# Side-chain swaps in a nanobody against an antibiotic biosynthesis monooxygenase

The target was an antibiotic biosynthesis monooxygenase from a Clostridiales bacterium.

Target sequence: MLVLNVYYKVKPGKREEFYEAVAQSGVAEASRQEAGNIKYDYFRATDDPDLLLLIEHWKDQEAFDFHIQQPHFKELGSIKEEYVTDTNIMKLEG

Starting nanobody, numbered sequentially along the chain: QVQLQESGGGLVQAGGSLRLSCAASGSSLSDLNVGWYRQAPGKQREFVAISNKDYPVFAGSVKGRFTISRDNAKNTVYLQMNSLEPEDTAVYYCNVRKKGKLYWGQGTQVTVSA

Structure prediction before any mutation:
């Protein structure tokens, strides 16, 4: 199982707008419907109003490699360009 | 200012079909994602479908039964609902996001009798 904890630092005051853009685009739901997806959920940091965490669980590397080729993955990239100032990824294998 | 008007709701027996419309003024829908959501009494609003040009998405409970189409001349997006079930009973809302703001319609009631 491949686990990614993706920390998005969002432009000040824009965390909710960023999440709304992601939700209304269908990125999260499309990612959850991939056969190799086990988990794809967003979490707000309680002590940092500009930090949004994405937790992704994929069956294996092949599942993730398929995910990064999808149109919804590419659209997330475009949304990030507008809102996200820094991305930190913790990749874990189980 | 974007204004949305849902229509096409009503009462239908289980197994029947309805087509909902989301008509817009103040903006063209041709380049916007149109979301469909529903809310049953006493429940939270839930996702139904998103009409994204590149990857339309449906909730698992409606996939294969619902489809989306557009009529750009009428500035309208349609939700075709087939094989309706009593659990599809809800007020249905459409939304769009433009320039960082969400716009919602007022909703249309769909009632599916057993």
């Amino acid at each position: 199982m491949l686990v990614l904890n993706v920390y998005y630092k969002v432009k000040p005051g824009k965390r909710e707008e960023f999440y709304e853009a992601v939700a209304q685009s269908g990125v999260a739901e499309a990612s959850r419907q991939e056969a190799g997806n086990i988990k794809y959920d967003y979490f707000r940091a309680t002590d940092d109003p500009d930090l949004l965490l994405l937790i992704e669980h994929w069956k294996d590397q092949e599942a993730f490699d398929f995910h990064i080729q999808q149109p919804h993955f590419k659209e997330l990239g475009s949304i990030k360009e507008e809102y996200v100032t820094d991305t930190n990824i913790m990749k874990l294998e189980g | 200012q974007v204004q949305l008007q849902e229509s096409g709701g009503g009462l239908v027996q289980a197994g029947g079909s309805l087509r909902l419309s989301c008509a817009a003024s103040g903006s063209s829908l041709s380049d916007l994602n149109v979301g469909w959501y529903r809310q049953a009494p006493g429940k939270q609003r839930e996702f139904v479908a998103i009409s994204n040009k590149d990857y339309p998405v449906f909730a698992g409970s409606v996939k294969g039964r619902f489809t989306i189409s557009r009529d750009n001349a009428k500035n309208t997006v349609y939700l075709q609902m087939n094989s309706l079930e009593p659990e599809d009973t809800a007020v249905y809302y459409c939304n769009v996001r433009k320039k960082g703001k969400l716009y919602w319609g007022q909703g249309t009631q769909v009632t599916v009798s057993a």

Every structure and binding outcome here was predicted by computation, and none was measured.

## CDR2 and the target's S25

I50→V + F58→A, both in the nanobody's CDR2, was predicted to strengthen binding. Isoleucine had rested against the target's Q24 and S25, and the shorter valine kept only S25. Position 58 hydrogen-bonded to the target's Q33 through its backbone, so that bond survived removal of the ring.

Elsewhere, the binder's G60 gained a backbone hydrogen bond to the target's E29, while binder N52 and Y55 lost theirs to target E75. The binder's R97 moved its salt bridge from the target's E17 to E82. The smaller side chains may have let the nanobody settle differently, though neither could be credited alone. This variant became the current lead.

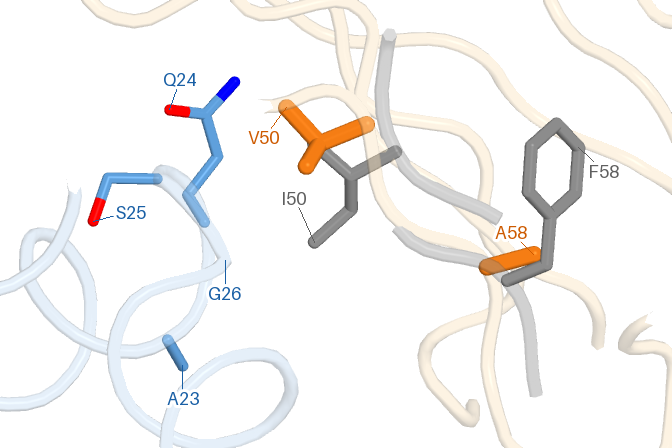
I50→V + F58→A near the target's Q24, S25 and G26, with old side chains in gray, new ones in orange and target residues in blue. In every panel, a dashed line is a polar contact in that particular model; the text follows the consensus of the predictions, so the two can differ.

## CDR3 near the target's E17, E82 and Y83

V34→I + G100→D was computed to be unfavorable. In CDR1, valine and isoleucine alike only grazed the target's Q24. In CDR3, glycine had lain lightly against the target's E17, E82 and Y83, and aspartate brought a negative charge close to both glutamates. Repulsion was a plausible cause, although the isoleucine could have contributed.

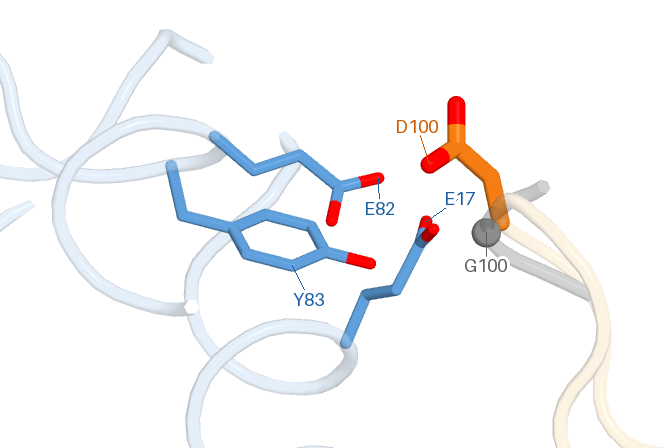
G100→D beside the target's E17, E82 and Y83.

G100→L left predicted binding about where it was. Leucine packed against the target's E82 and Y83, which glycine had hardly reached, but the binder's R97 lost its salt bridge and hydrogen bond to those same residues. The gain and loss may have cancelled, and the current lead kept its glycine.

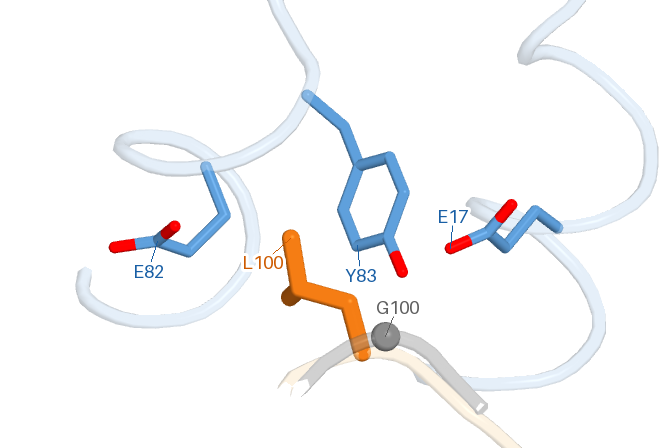
G100→L beside the target's E17, E82 and Y83.

With R97→K + G100→F, the nanobody was far less likely to bind, by the model. Arginine had packed on the target's A21 and Y83 and made polar bonds with E82 and Y83. Lysine keeps the charge but lacks arginine's broad, flat tip, and phenylalanine adds considerable bulk nearby. The variant could not be placed reliably on the target, so no new contacts were available to explain the loss.

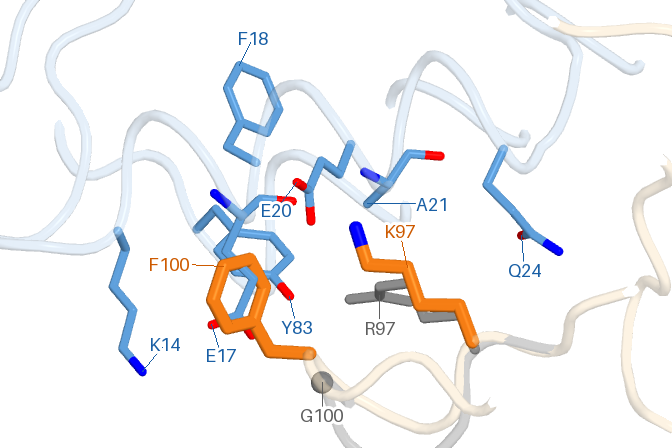
R97→K + G100→F laid onto the current lead's pose, near the target's E17, E20, A21, Q24 and Y83.

## CDR2 between the target's Q33 and P71

A58→N was predicted to weaken binding sharply. Asparagine kept the backbone hydrogen bond to the target's Q33 and added no contact of its own, while the binder's Y55 stopped packing on the target's S25. These small changes did not explain so large a drop. Alanine stayed in the current lead.

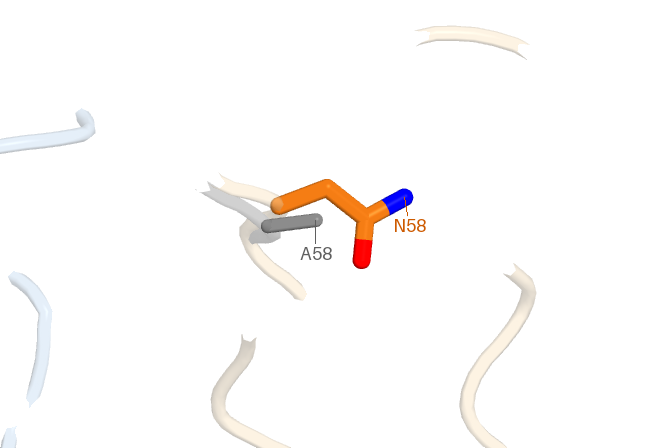
A58→N, with no target residue close enough to be drawn.

D54→Y + A59→S was computed to be strongly unfavorable. Aspartate had only brushed the target's P71, whereas tyrosine lay against P71 and E75. Serine, like alanine, made scant contact with the target's E29 and Q33.

The binder's Y55 gained a hydrogen bond to target H72, and binder K63 gained one to target Q33. However, Y55 lost its hydrogen bond to the backbone of the target's S25, along with its packing on S25 and G26. The pair may have dislodged that tyrosine from a better seat, at a cost the added contacts did not repay.

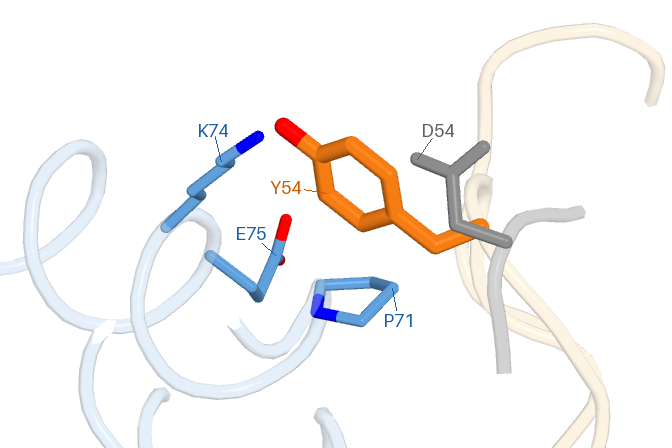
D54→Y beside the target's P71, K74 and E75.

## Around the target's E20, Q24 and S25

N95→L, in CDR3, made the nanobody much less likely to bind, by the model. Asparagine had hydrogen-bonded to the target's Q24, and leucine merely packed against it. The side chains are similar in size, but leucine can neither donate nor accept a hydrogen bond. This single swap suggested that the glutamine needed a polar partner here, and N95 was retained.

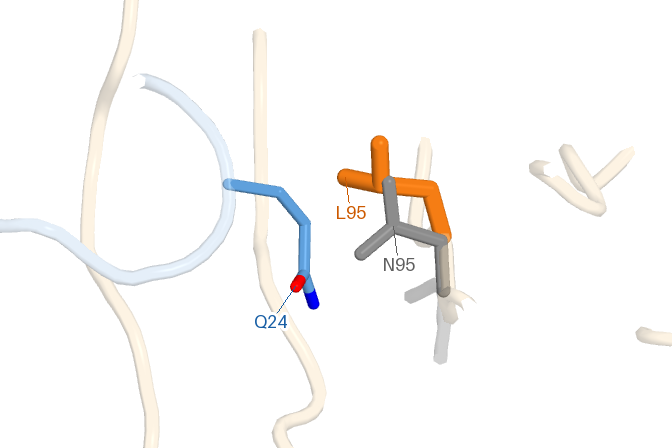
N95→L beside the target's Q24.

For Y55→F + R97→S, the prediction was much weaker binding. Phenylalanine kept the tyrosine's packing on the target's S25, G26, V27, A30, P71, H72 and E75, but without a hydroxyl it lost the hydrogen bond to the S25 backbone. Serine gave up arginine's contacts with the target's A21, E82 and Y83 and scarcely reached Q24. The binder's D54 also came close to the like-charged E75 of the target. Either swap could have accounted for the drop.

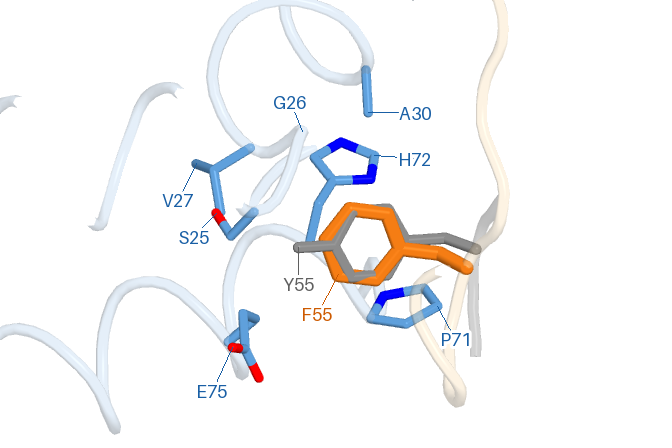
Y55→F among the target's S25, G26, V27, A30, P71, H72 and E75.

L102→P, also in CDR3, was computed to be highly unfavorable. Leucine had packed on the target's E20, and proline made no lasting contact. The binder's N95 lost its hydrogen bond to target Q24, and R97 traded its bonds with target E82 and Y83 for packing and a salt bridge at E20. Binder K63 came to rest on target Q33. Proline restricts the backbone and lacks an amide hydrogen, so it may have distorted the loop as well as removing a contact.

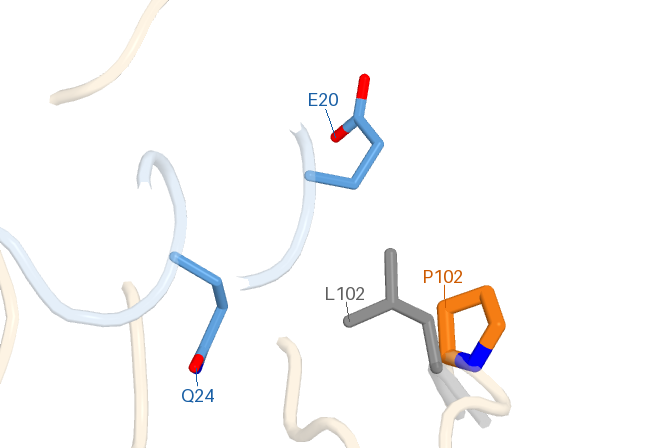
L102→P near the target's E20 and Q24.

R97→A was predicted to weaken binding greatly. Alanine touched the target's Q24 but replaced none of arginine's contacts with A21, E82 and Y83. Position 97 evidently mattered, though cutting it back to a methyl group removed bulk and charge together and could not show which counted more.

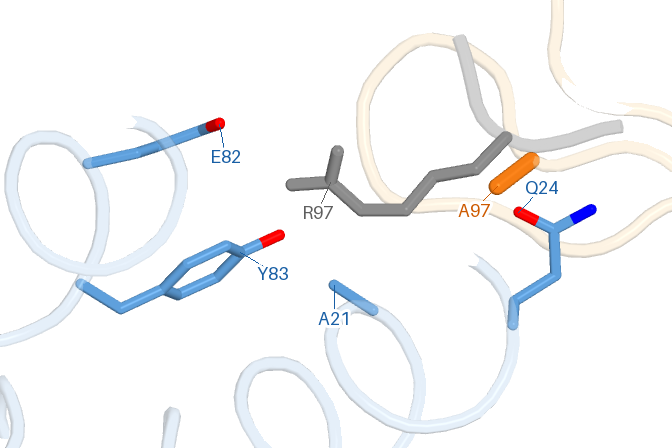
R97→A near the target's A21, Q24, E82 and Y83.

V50→L + R97→F came out less likely to bind, by the model. Valine had touched only the target's S25, while leucine spread over Q24, S25 and G26. Phenylalanine exchanged arginine's polar bonds for packing along the helix bearing the target's E17, E20, A21 and Q24. The binder's N33 gained a hydrogen bond to the backbone of target Q24, but G60 lost its bond to target E29. A larger residue at 50 may have shifted the nanobody, although this pair could not separate the two effects.

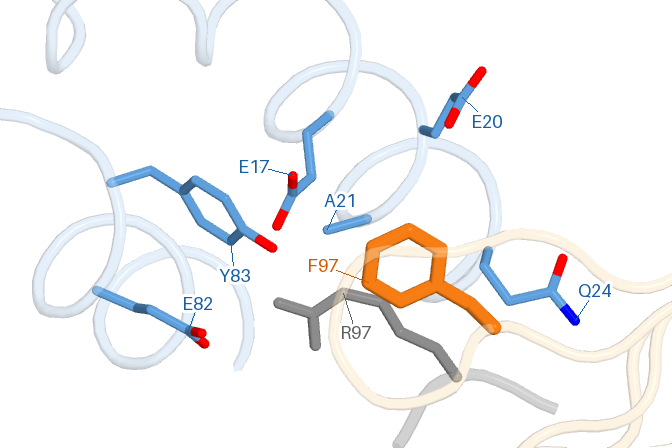
R97→F near the target's E17, E20, A21, Q24, E82 and Y83.

The computed effect of V50→L + Y55→F was severely unfavorable. No dependable arrangement of the complex emerged, so the new contacts were unknown. Both original residues had met the target's S25, valine by packing and tyrosine also by a hydrogen bond to its backbone. Adding bulk there while removing the hydroxyl may have disrupted the fit. V50 and Y55 remained in the current lead.

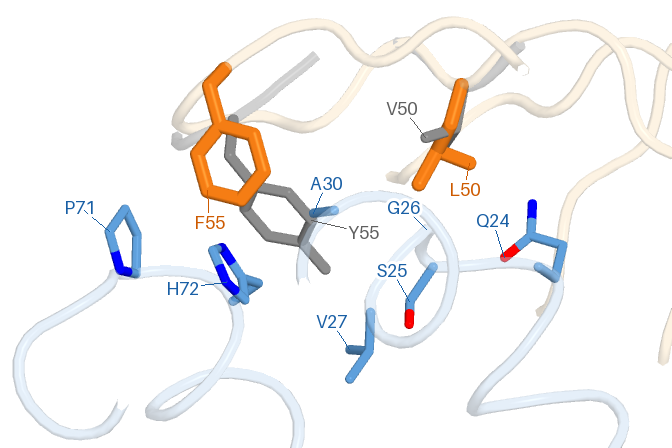
V50→L + Y55→F laid onto the current lead's pose, near the target's Q24, S25, G26, P71 and H72.

N33→Y + G35→H, in CDR1, was predicted to weaken binding by a wide margin. The binder's N33 had made a backbone hydrogen bond to the target's Q24 and packed on S25, while G35 just skimmed Q24. This variant also lacked a trustworthy placement. Rings in place of small residues may have crowded the target's helix, but no contacts could confirm that.

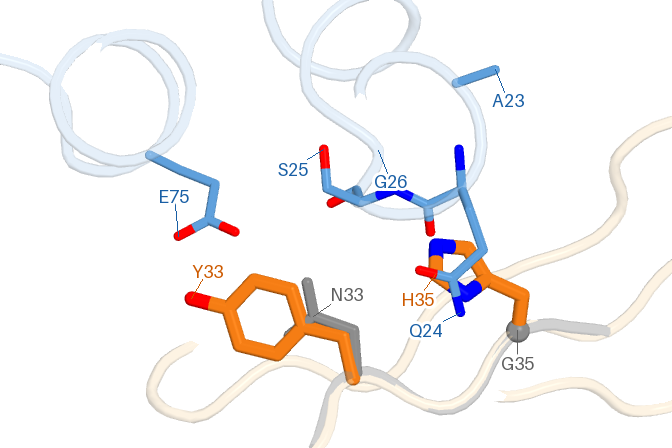
N33→Y + G35→H laid onto the current lead's pose, near the target's A23, Q24, S25, G26 and E75.

N52→R + R97→Y was computed to be unfavorable. In CDR2, asparagine had made only glancing contact with the target's S25. Arginine hydrogen-bonded to the S25 backbone, packed on H72 and formed a salt bridge with E75. At 97, tyrosine kept the packing on the target's A21 and the hydrogen bond to Y83, but had no salt bridge to E82.

Meanwhile, the binder's V50 and Y55 both came away from target S25, and Y55 hydrogen-bonded to target H72 instead. The new arginine may have competed with Y55 for its site. The variant was dropped.

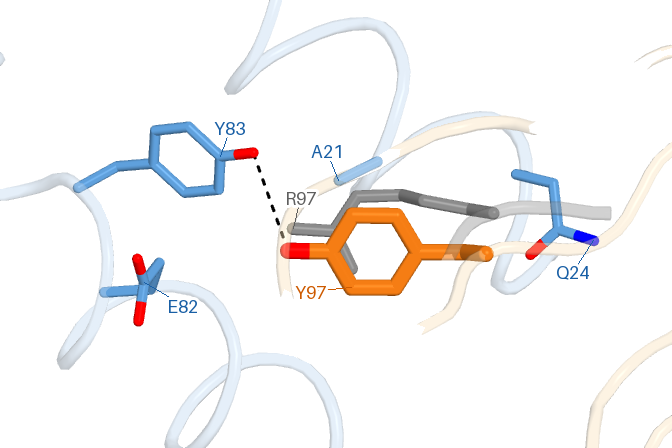
R97→Y near the target's A21, Q24, E82 and Y83.

## CDR1 and the margins of the interface

L29→I + P56→D, in CDR1 and CDR2 respectively, made the nanobody more likely to bind, by the model. Neither position held a steady contact with the target before or after. The binder's framework residue F47 gained packing on the target's G26, while Y55 lost packing on target S25, G26 and A30 but kept its hydrogen bond to the S25 backbone.

The contacts did not clearly explain the gain. Removing a rigid proline next to Y55 may have let CDR2 adjust, but neither swap was tried alone. Both were carried into the current lead.

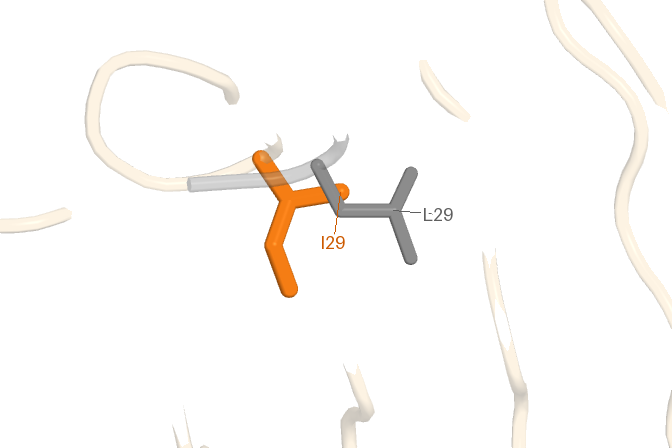
L29→I, with no target residue close enough to be drawn.

S28→T was computed to be roughly neutral. Neither serine nor threonine at this CDR1 position stayed in touch with the target, so the extra methyl group probably had little to act on. Serine was kept.

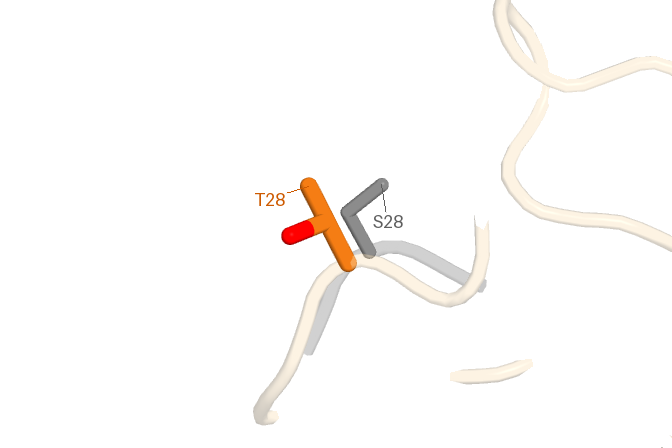
S28→T, with no target residue close enough to be drawn.

## CDR3 along the target's A21 helix

R97→F was predicted to strengthen binding. Arginine had packed on the target's A21 and Y83 and bonded to E82 and Y83, whereas phenylalanine lay against E20, A21 and Q24. The binder's N33 also gained packing on target S25.

A flat ring can cover an alanine and the nonpolar stems of glutamate and glutamine, which apparently more than made up for the salt bridge. Together with the alanine result, this suggested that position 97 needed broad packing more than charge. It also cast suspicion on leucine in the earlier V50→L + R97→F variant, although the current lead had changed at 29 and 56 since then. The phenylalanine was kept.

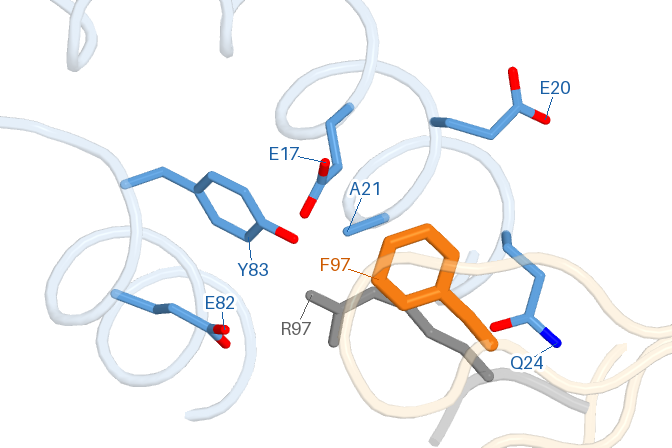
R97→F near the target's E17, E20, A21, Q24, E82 and Y83.

## What the target wants from a binder

The best design overall carried L29→I + I50→V + P56→D + F58→A + R97→F. It had a confidently modelled interface and was predicted to bind far more strongly than the starting nanobody.

Final sequence: QVQLQESGGGLVQAGGSLRLSCAASGSSISDLNVGWYRQAPGKQREFVAVSNKDYDVAAGSVKGRFTISRDNAKNTVYLQMNSLEPEDTAVYYCNVFKKGKLYWGQGTQVTVSA

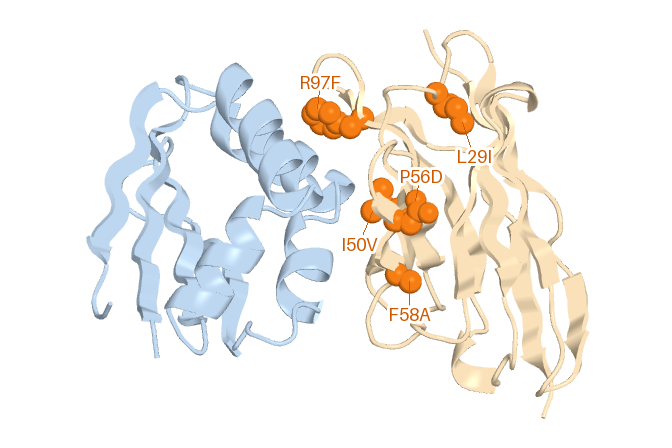
The whole final complex, with the target in pale blue, the nanobody in pale orange and side chains that differ from the start as orange spheres.

The predictions favored nonpolar cover over the target's E20, A21 and Q24, supplied by the binder's F97 and L102. They also favored polar partners for Q24, namely the side chain of binder N95 and a backbone hydrogen bond at binder N33. In the final model, N33 bonded to the target's E75 as well.

In CDR2, the predictions favored a compact valine at 50 against the target's S25. Tyrosine at 55 packed on target P71, H72 and E75 and hydrogen-bonded to the S25 backbone. Every variant that lost this bond fared worse, though each carried more than one swap. The binder's F47 and V57 covered target G26 and E29, while the backbones of binder A58 and G60 bonded to target Q33 and E29, respectively.

Single swaps argued against asparagine at binder position 58, leucine at 95, alanine at 97 and proline at 102. Paired swaps argued more tentatively against a negative charge at 100 and added bulk at 33, 35, 50, 52 or 54. Overall, the predictions favored a broad ring on the target's helix and intact hydrogen bonds around Q24 and S25, while extra contacts that displaced existing ones brought no computed gain.